# Designing a minibinder for a turtle ribonuclease-like protein

How can a small helical protein grip a surface where aromatic and aliphatic side chains mingle with polar groups? It must shield the oily parts from water while replacing the hydrogen bonds that polar atoms lose on burial. The site here belongs to a ribonuclease-like protein from Emydura macquarii macquarii, and the sequence may cover just one domain.

Target sequence: MAARGPRPAVLLLLSACLALASGDLWNPLHDLFRKNHLDNPKTVATNNNAYCNKMMWERLLYWTYSNTFIHDSIENINKVCTTDGKAAGPSQQESNSPFKITVCTFNPWSLSYTGASSSAKIVISCLHEVAVLYVKSVAP

Starting minibinder, with 64 residues and two helices: QSEKEIIIEIIKQKEKKFFEFVEQMKKVAKKKGNSGFFRRLFRRFFRGFLEQLARLIKLLLRSN

The two are predicted to dock like this:
């Protein structure tokens, strides 16, 4: 029991152990990928335009011209980095199978987002076997 | 692939997407004949671009 609070060295060791035990929790690029691109199950909305206007606001992406949401588990997405993808460029993996996605694009004429859902292979960058960057989609 | 190289690639992608936005906004401003409209939307999306860039540069400096 630490009567005067834990020593700095103890706090550093505990932090290192937590980071090692929770590898993807200390990876800020993976956290950003999940925030920007992961929505599973797909959030309910009246249509894809409503979906995009809701999601781009909720994820604090309203300043972004275009963004893609992926409707699958993060486990399946990360498998693209190992077993379920093929090399598609420097640090890039293209998925072997298609994913359900929704692409949200800002329409300056309507001052709102428009959405288009599809099934497409995804190209991502990987770091330490987890997704860290969404690059593009590719037709199946 | 180093973490630094991946962060640089993310920055390049954000820049490319921002330039695509600028081109779309130029088309709208030309058709509407309203530079005030273009300026307001540009400021909104440029501020967002700068905020994302600052976050990525912070990560890049940590990776040194």
């Amino acid at each position: 029991m630490a009567a005067r609070g834990p020593r700095p060295a103890v706090l550093l060791l505990l932090s290192a152990c937590l980071a090692l035990a929770s590898g993807d929790l200390w990876n800020p690029l993976h956290d950003l990928f999940r925030k920007n691109h992961l929505d599973n199950p797909k959030t309910v909305a009246t249509n894809n335009n409503a979906y995009c206007n809701k999601m781009m606001w909720e994820r604090l992406l309203y300043w972004t011209y275009s963004n893609t949401f992926i409707h699958d588990s993060i486990e399946n997405i990360n498998k693209v980095c190992t077993t379920d993808g093929k090399a598609a460029g420097p640090s890039q993996q293209e998925s072997n199978s298609p994913f359900k996605i929704t692409v949200c694009t800002f329409n300056p004429w309507s001052l709102s987002y428009t959405g288009a859902s599809s099934s497409a292979k995804i190209v991502i960058s990987c770091l330490h076997e987890v997704a860290v960057l969404y690059v593009k989609s590719v037709a199946p | 692939q180093s973490e630094k190289e991946i962060i640089i690639e993310i920055i390049k992608q954000k820049e490319k997407k921002f330039f695509e936005f600028v081109e779309q906004m130029k088309k709208v401003a030309k058709k509407k004949g309203n530079s005030g409209f273009f300026r307001r939307l540009f400021r909104r999306f440029f501020r967002g671009f700068l905020e994302q860039l600052a976050r990525l540069i912070k990560l890049l400096l940590r990776s040194n």

All structures here are computed, so every effect on binding is a prediction rather than a measurement. Each candidate carries binder substitutions and is compared with the parent sequence, the best design so far.

## I7P and I10T

The starting binder has no reliable placement on the target, so its contacts are unknown. What happens if two isoleucines in its first helix become proline and threonine?

Prediction: The candidate is expected to be a weaker binder, and its placement stays uncertain. Proline lacks a backbone NH and may disrupt the helix.

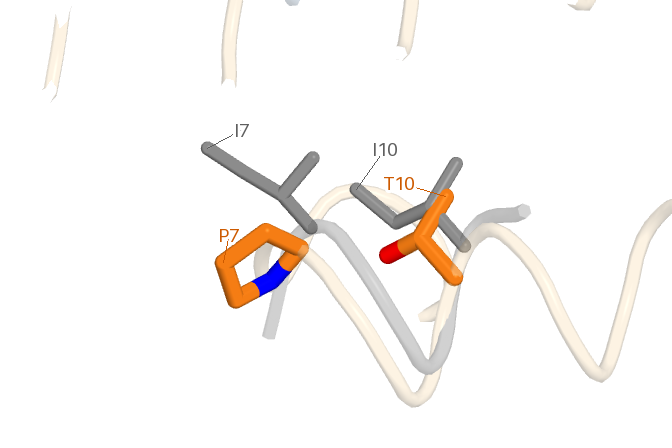
I7P and I10T, with the old binder laid onto the new pose, show old side chains in gray and new in orange, with no target residue (otherwise blue) near enough to draw. Here and below, any dashes link polar atoms that lie close in one sampled model; a bond that most other predictions lack is treated as absent in the text.

## E9I, M25E and V28L

What if the first helix trades a glutamate for isoleucine, a methionine for glutamate and a valine for leucine?

Prediction: Binding is less likely, by the model. No dependable contacts emerge to explain why.

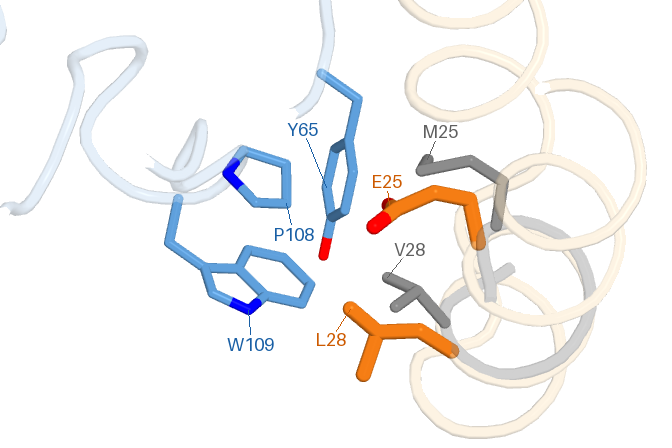
V28L and M25E appear with target Y65, P108 and W109, the old binder overlaid on the new pose.

## Q13E and V28E

How does the first helix fare with negative charges replacing a glutamine and a valine?

Prediction: A weaker binder is expected. Its position is unresolved, so neither charge can be tied to a target contact.

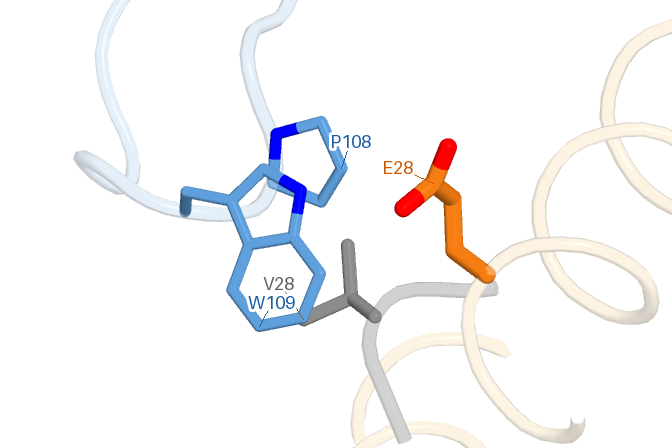
V28E is shown with target P108 and W109.

## F21M, K32R and Q52N

What comes of methionine and arginine in the first helix, plus a shorter amide in the second?

Prediction: The candidate is about as likely to bind, by the model, and is not kept. Binder M21 rests against target Y65, while binder R32 lies on target W109 and hydrogen-bonds to the backbone of P108. Binder N52 finds no lasting partner. Plausible contacts need not bring a predicted gain.

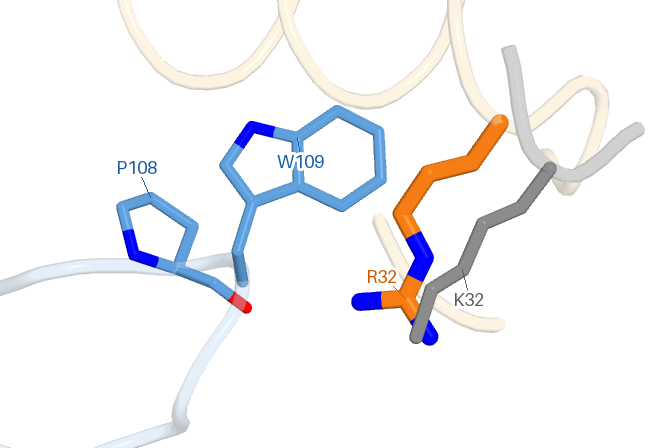
K32R is shown beside target P108 and W109.

## Q1N, F45V and G48P

Does it matter if the N-terminal side chain shortens while the second helix takes valine and proline?

Prediction: Expected binding is much the same, and the parent sequence stays. Binder V45 sits against target W63, which binder P48 only grazes.

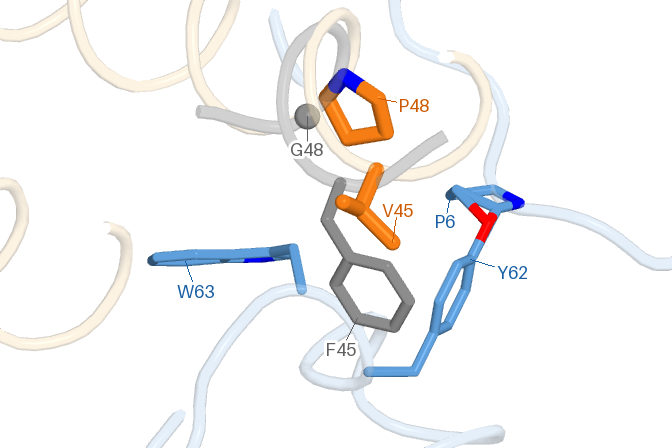
F45V and G48P appear with target P6, Y62 and W63, the old binder superimposed on the new pose.

## Q1N, F45I and Q52E

What if that N-terminal substitution comes with isoleucine and glutamate in the second helix?

Prediction: The model makes binding neither more nor less likely. The candidate has no clear placement and is set aside.

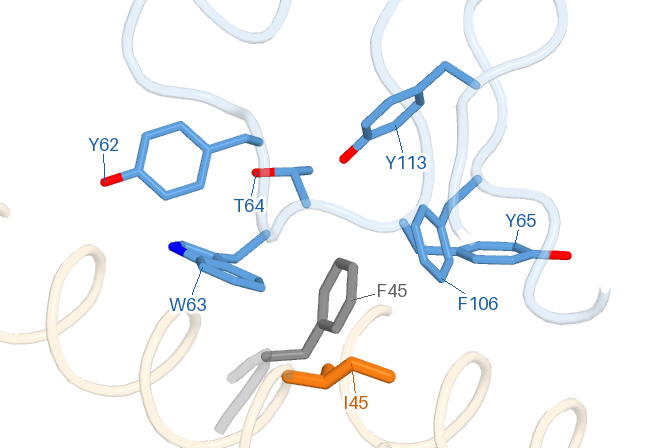
F45I is shown among target Y62, W63, T64, Y65, F106 and Y113.

## I10V and F45W

How does a smaller branched residue in the first helix combine with a larger ring in the second?

Prediction: The pair is expected to make a weaker binder. Tryptophan may be too bulky here, though the uncertain structure cannot confirm it.

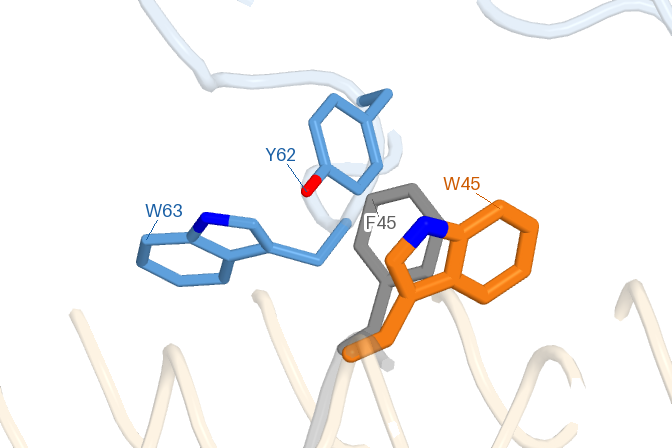
F45W appears with target Y62 and W63, the old binder laid onto the new pose.

## K14A and V28I

What follows when a first-helix lysine shrinks to alanine and a valine grows to isoleucine?

Prediction: This candidate is less likely to bind, by the model, and has no settled position. Every replacement of binder V28 so far accompanies a setback, but none is tested alone.

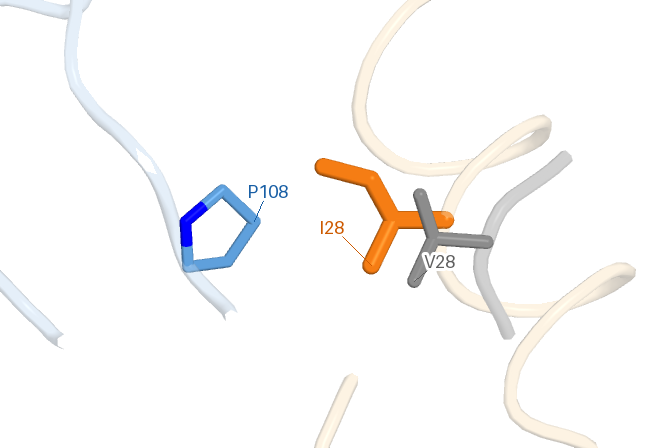
V28I appears with target P108, the old binder overlaid on the new pose.

## Q13A, K17F and E51M

What if three polar residues across the two helices become nonpolar?

Prediction: The result is expected to be a weaker binder, again without a trustworthy placement. Extra oily surface does not appear to be enough to define an interface.

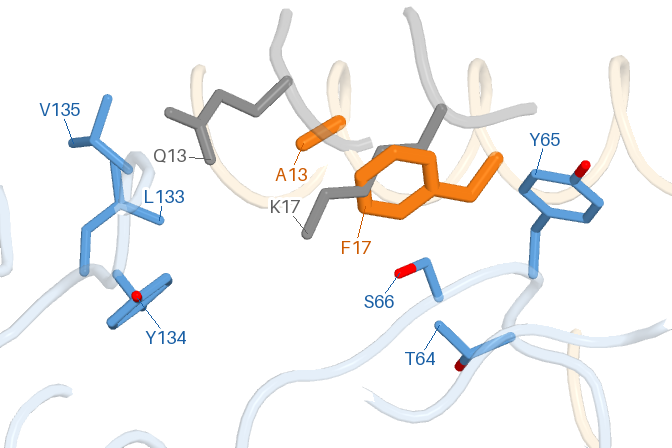
K17F and Q13A are shown with target T64, Y65, S66, L133, Y134 and V135.

## R44I and E51K

How does the second helix respond to losing an arginine and reversing a glutamate's charge?

Prediction: The modelled likelihood of binding hardly moves. Contacts remain undefined, and the starting design is still the parent sequence.

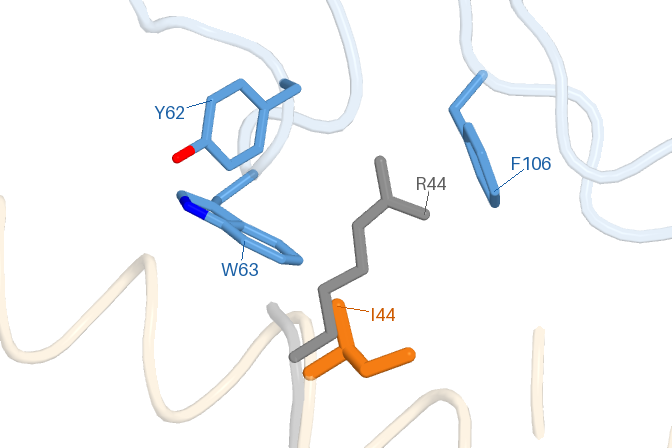
R44I is shown with target Y62, W63 and F106.

## K17Q and M25L

Neither binder K17 nor M25, both in the first helix, has an established partner. What do glutamine and leucine do there?

Prediction: The candidate is expected to be a stronger binder and becomes the parent sequence. Binder Q17 lies against target T64 and hydrogen-bonds to the backbone of Y65 and S66, while binder L25 meets target F106. An amide can both donate and accept hydrogen bonds, whereas lysine's charged tip only donates. That may fix the helix in place, although leucine's packing could matter as much.

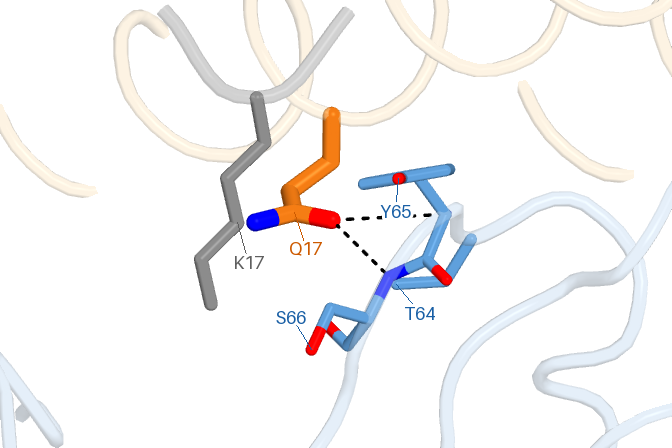
K17Q is shown with target T64, Y65 and S66.

## E9L and F45I

Binder E9, in the first helix, grazes target L133, and binder F45, in the second, rests on target Y62 and W63. What if both become aliphatic?

Prediction: Binding is far more likely, by the model, and both substitutions are carried forward. Binder L9 brushes target S91 and L133, and binder I45 retains target W63. Binder F21 gains target T64, while binder I6 and F49 lose target L127 and W63, respectively.

Removing a charge beside a leucine may ease burial, and a smaller residue at binder position 45 may let the helices resettle. F45I brings no gain in an earlier combination, so any benefit probably depends on context.

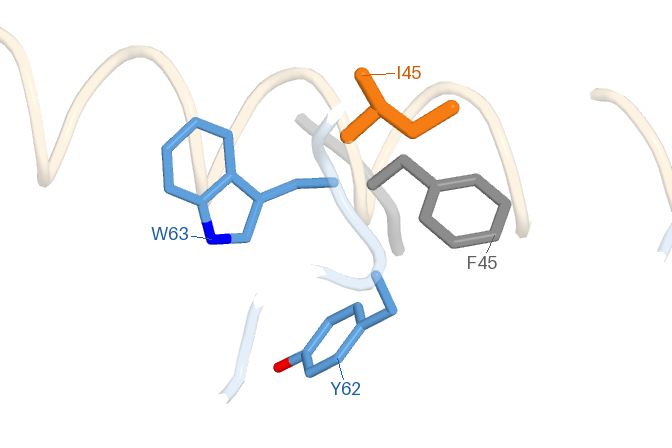
F45I is shown beside target Y62 and W63.

## Q52D

Binder Q52, in the second helix, lies against target W63. How does a shorter, charged aspartate compare?

Prediction: A stronger binder is expected, and this lone substitution joins the parent sequence. Binder D52 keeps the packing and adds a hydrogen bond to target W63, as does the backbone of binder G48. Tryptophan offers an NH donor as well as a flat ring, and better polar pairing there plausibly explains the gain.

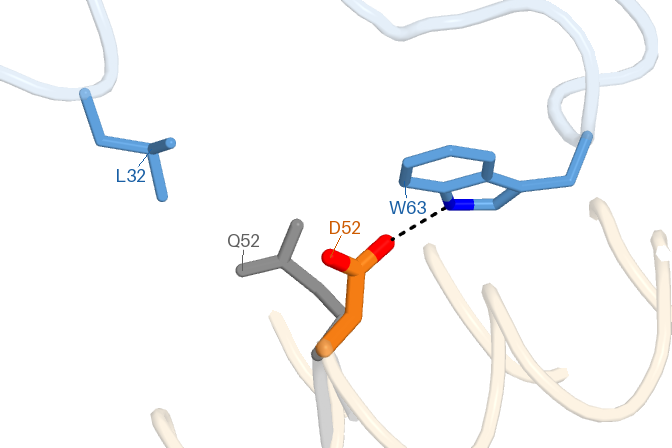
Q52D is shown with target L32 and W63.

## Q17Y, F21W and F38Y

Binder Q17 hydrogen-bonds to the target backbone at Y65 and S66, binder F21 nestles among target W63, T64, Y65 and F106, and binder F38 skims target L111. What if all three grow?

Prediction: The candidate is expected to be a much weaker binder and is dropped. Binder Y17 makes only glancing contacts, without glutamine's hydrogen bonds. Binder W21 loses target T64, binder Y38 just reaches target P108 and L111, and binder G48 loses its bond to target W63. Lost hydrogen bonds and crowding are likely causes, though their shares are unknown.

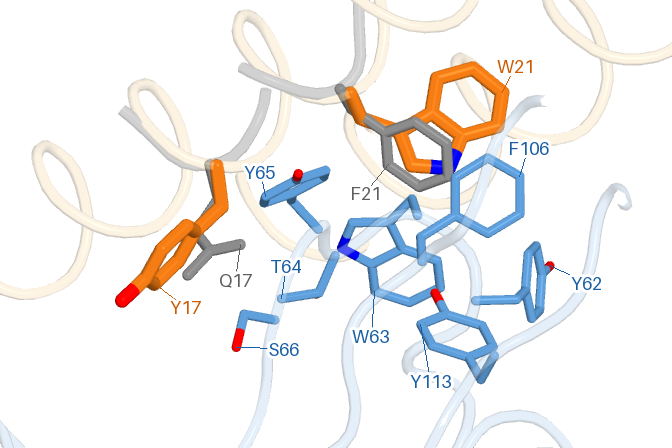
F21W and Q17Y are shown among target Y62, W63, T64, Y65, S66, F106 and Y113.

## E3L, I6M and I45R

Early in the first helix, binder E3 touches target L127, and binder I6 touches target L127 and V132. Binder I45 now only brushes target W63. What do leucine, methionine and arginine bring?

Prediction: By the model, the candidate is far less likely to bind, so the parent sequence stands. Yet contacts spread: binder L3, M6 and I10 all reach target L29, and binder R45 lies on target Y62 and W63, hydrogen-bonding to the former's backbone. The bond from binder G48 to target W63 disappears. The contacts do not readily explain so large a loss, but partly burying arginine's charge could be costly.

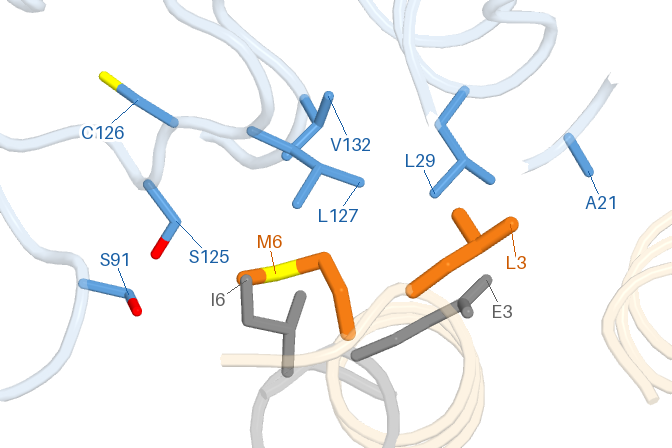
I6M and E3L are shown with target residues including L29, S125, L127 and V132.

## F21M, Q24K and L41Q

Binder F21 sits among target W63, T64, Y65 and F106, binder Q24 meets target Y65 and P108, and binder L41 grazes target L111. How do methionine, lysine and glutamine compare?

Prediction: Together they are expected to make a stronger binder, and all are kept. Binder M21 and K24 retain their predecessors' partners, and binder Q41 settles onto target L111. Target W63 regains binder F49 but loses its hydrogen bond to binder D52. Flexible methionine may fit the aromatic cluster more easily, though F21M also occurs in an earlier candidate with no gain.

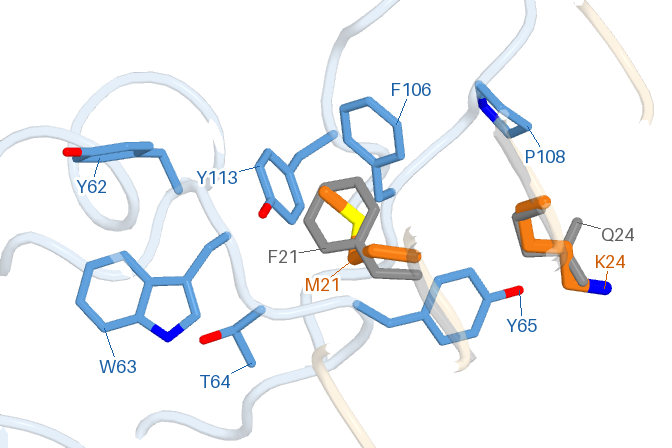
F21M and Q24K are shown with target residues including W63, T64, Y65, F106 and P108.

## F49Y and R62K

In the second helix, binder F49 leans on target W63, and binder R62 just reaches target P28. Do an added hydroxyl and a different positive group matter?

Prediction: Binding is about equally likely, by the model, and neither substitution is adopted. Binder Y49 keeps target W63, while binder K62 has no persistent contact. Preserving the ring and losing only a faint contact probably changes little.

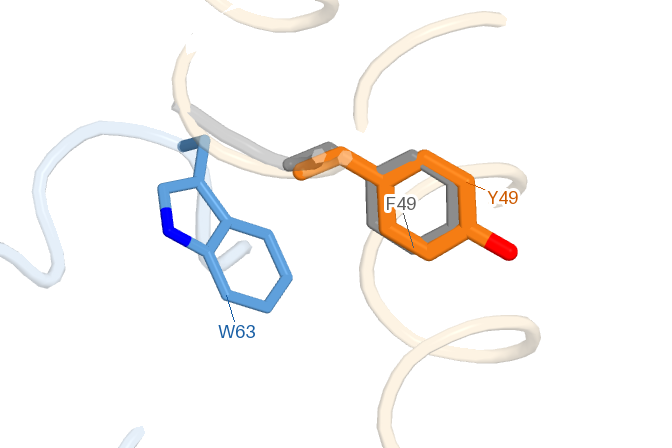
F49Y is shown beside target W63.

## K14N, G48P and D52E

Binder K14 skims target N36, binder G48 lightly touches target Y62 and W63, and binder D52 rests on that tryptophan. What happens with asparagine, proline and glutamate?

Prediction: The candidate is more likely to bind, by the model, and becomes the parent sequence. All three new side chains press against target W63, and binder P48 also meets target Y62. Proline often strains a helix, but here its ring may fill space that glycine leaves empty. No single substitution can take the credit.

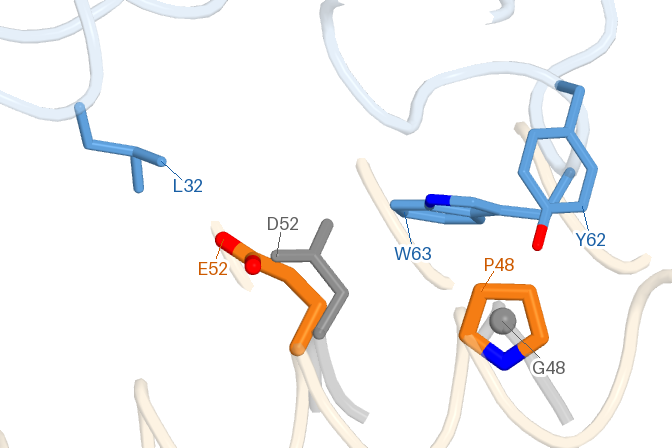
G48P and D52E are shown with target L32, Y62 and W63.

## Q1N, F46E and E52Q

Binder Q1 hydrogen-bonds to target S91, binder F46 in the second helix has no regular partner, and binder E52 lies on target W63. What if the first shortens, the second gains a charge and the third loses one?

Prediction: A binder of similar strength is expected, leaving the parent sequence unchanged. Binder N1 loses target S91, binder E46 stays out of steady contact, and binder Q52 touches target L32 and W63. Binder I6 shifts from target L29 to L127, and binder I10 gains target L133. These changes may be minor or may offset one another.

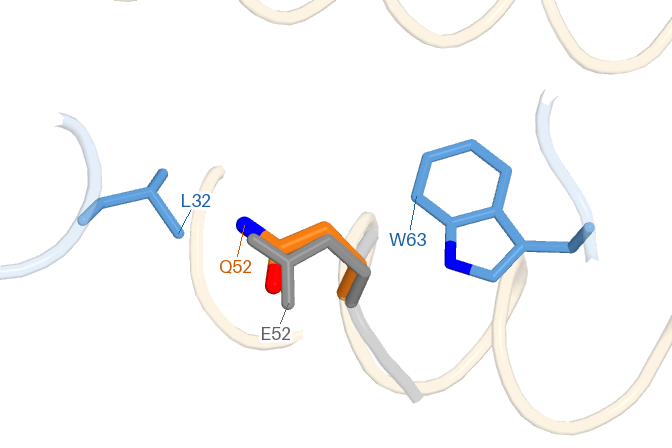
E52Q is shown with target L32 and W63.

## Which design is best overall?

The best design carries E9L, K14N, K17Q, F21M, Q24K, M25L, L41Q, F45I, G48P and Q52E. It is expected to be a far stronger binder than the start, and its interface is modelled with confidence.

Final sequence: QSEKEIIILIIKQNEKQFFEMVEKLKKVAKKKGNSGFFRRQFRRIFRPFLEELARLIKLLLRSN

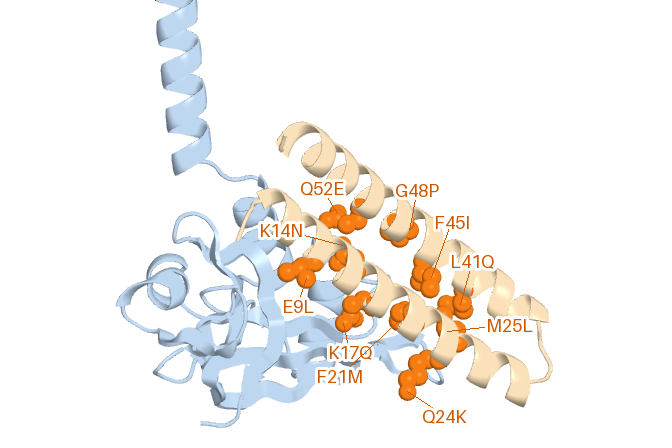
The whole final complex shows the target in pale blue and the binder in pale orange, with side chains that differ from the start as orange spheres.

## What does this target want from a binder?

The predictions favor surrounding target W63 from both helices, using binder N14, F18, M21, I45, P48, F49 and E52. They favor moderately sized nonpolar side chains at binder positions 21, 25 and 45, against the target's aromatic rings, and glutamine at 17 to pair with the backbone of target Y65 and S66. Binder position 49 accepts phenylalanine or tyrosine. Aspartate helps at 52 when tested alone, although a charge there does not appear essential in later combinations.

Around this center, binder I6, I7 and L9 cover the oily patch of target L29, V132 and L133. Binder V28 meets target P108 and W109, and binder F37 and Q41 meet target L111.

The predictions lean against aromatic residues at binder position 17, tryptophan at 21, tryptophan or arginine at 45, proline at 7 and replacing valine at 28, though each warning comes from combined substitutions. Overall, they favor a close fit and satisfied polar groups over simply adding bulk or contacts.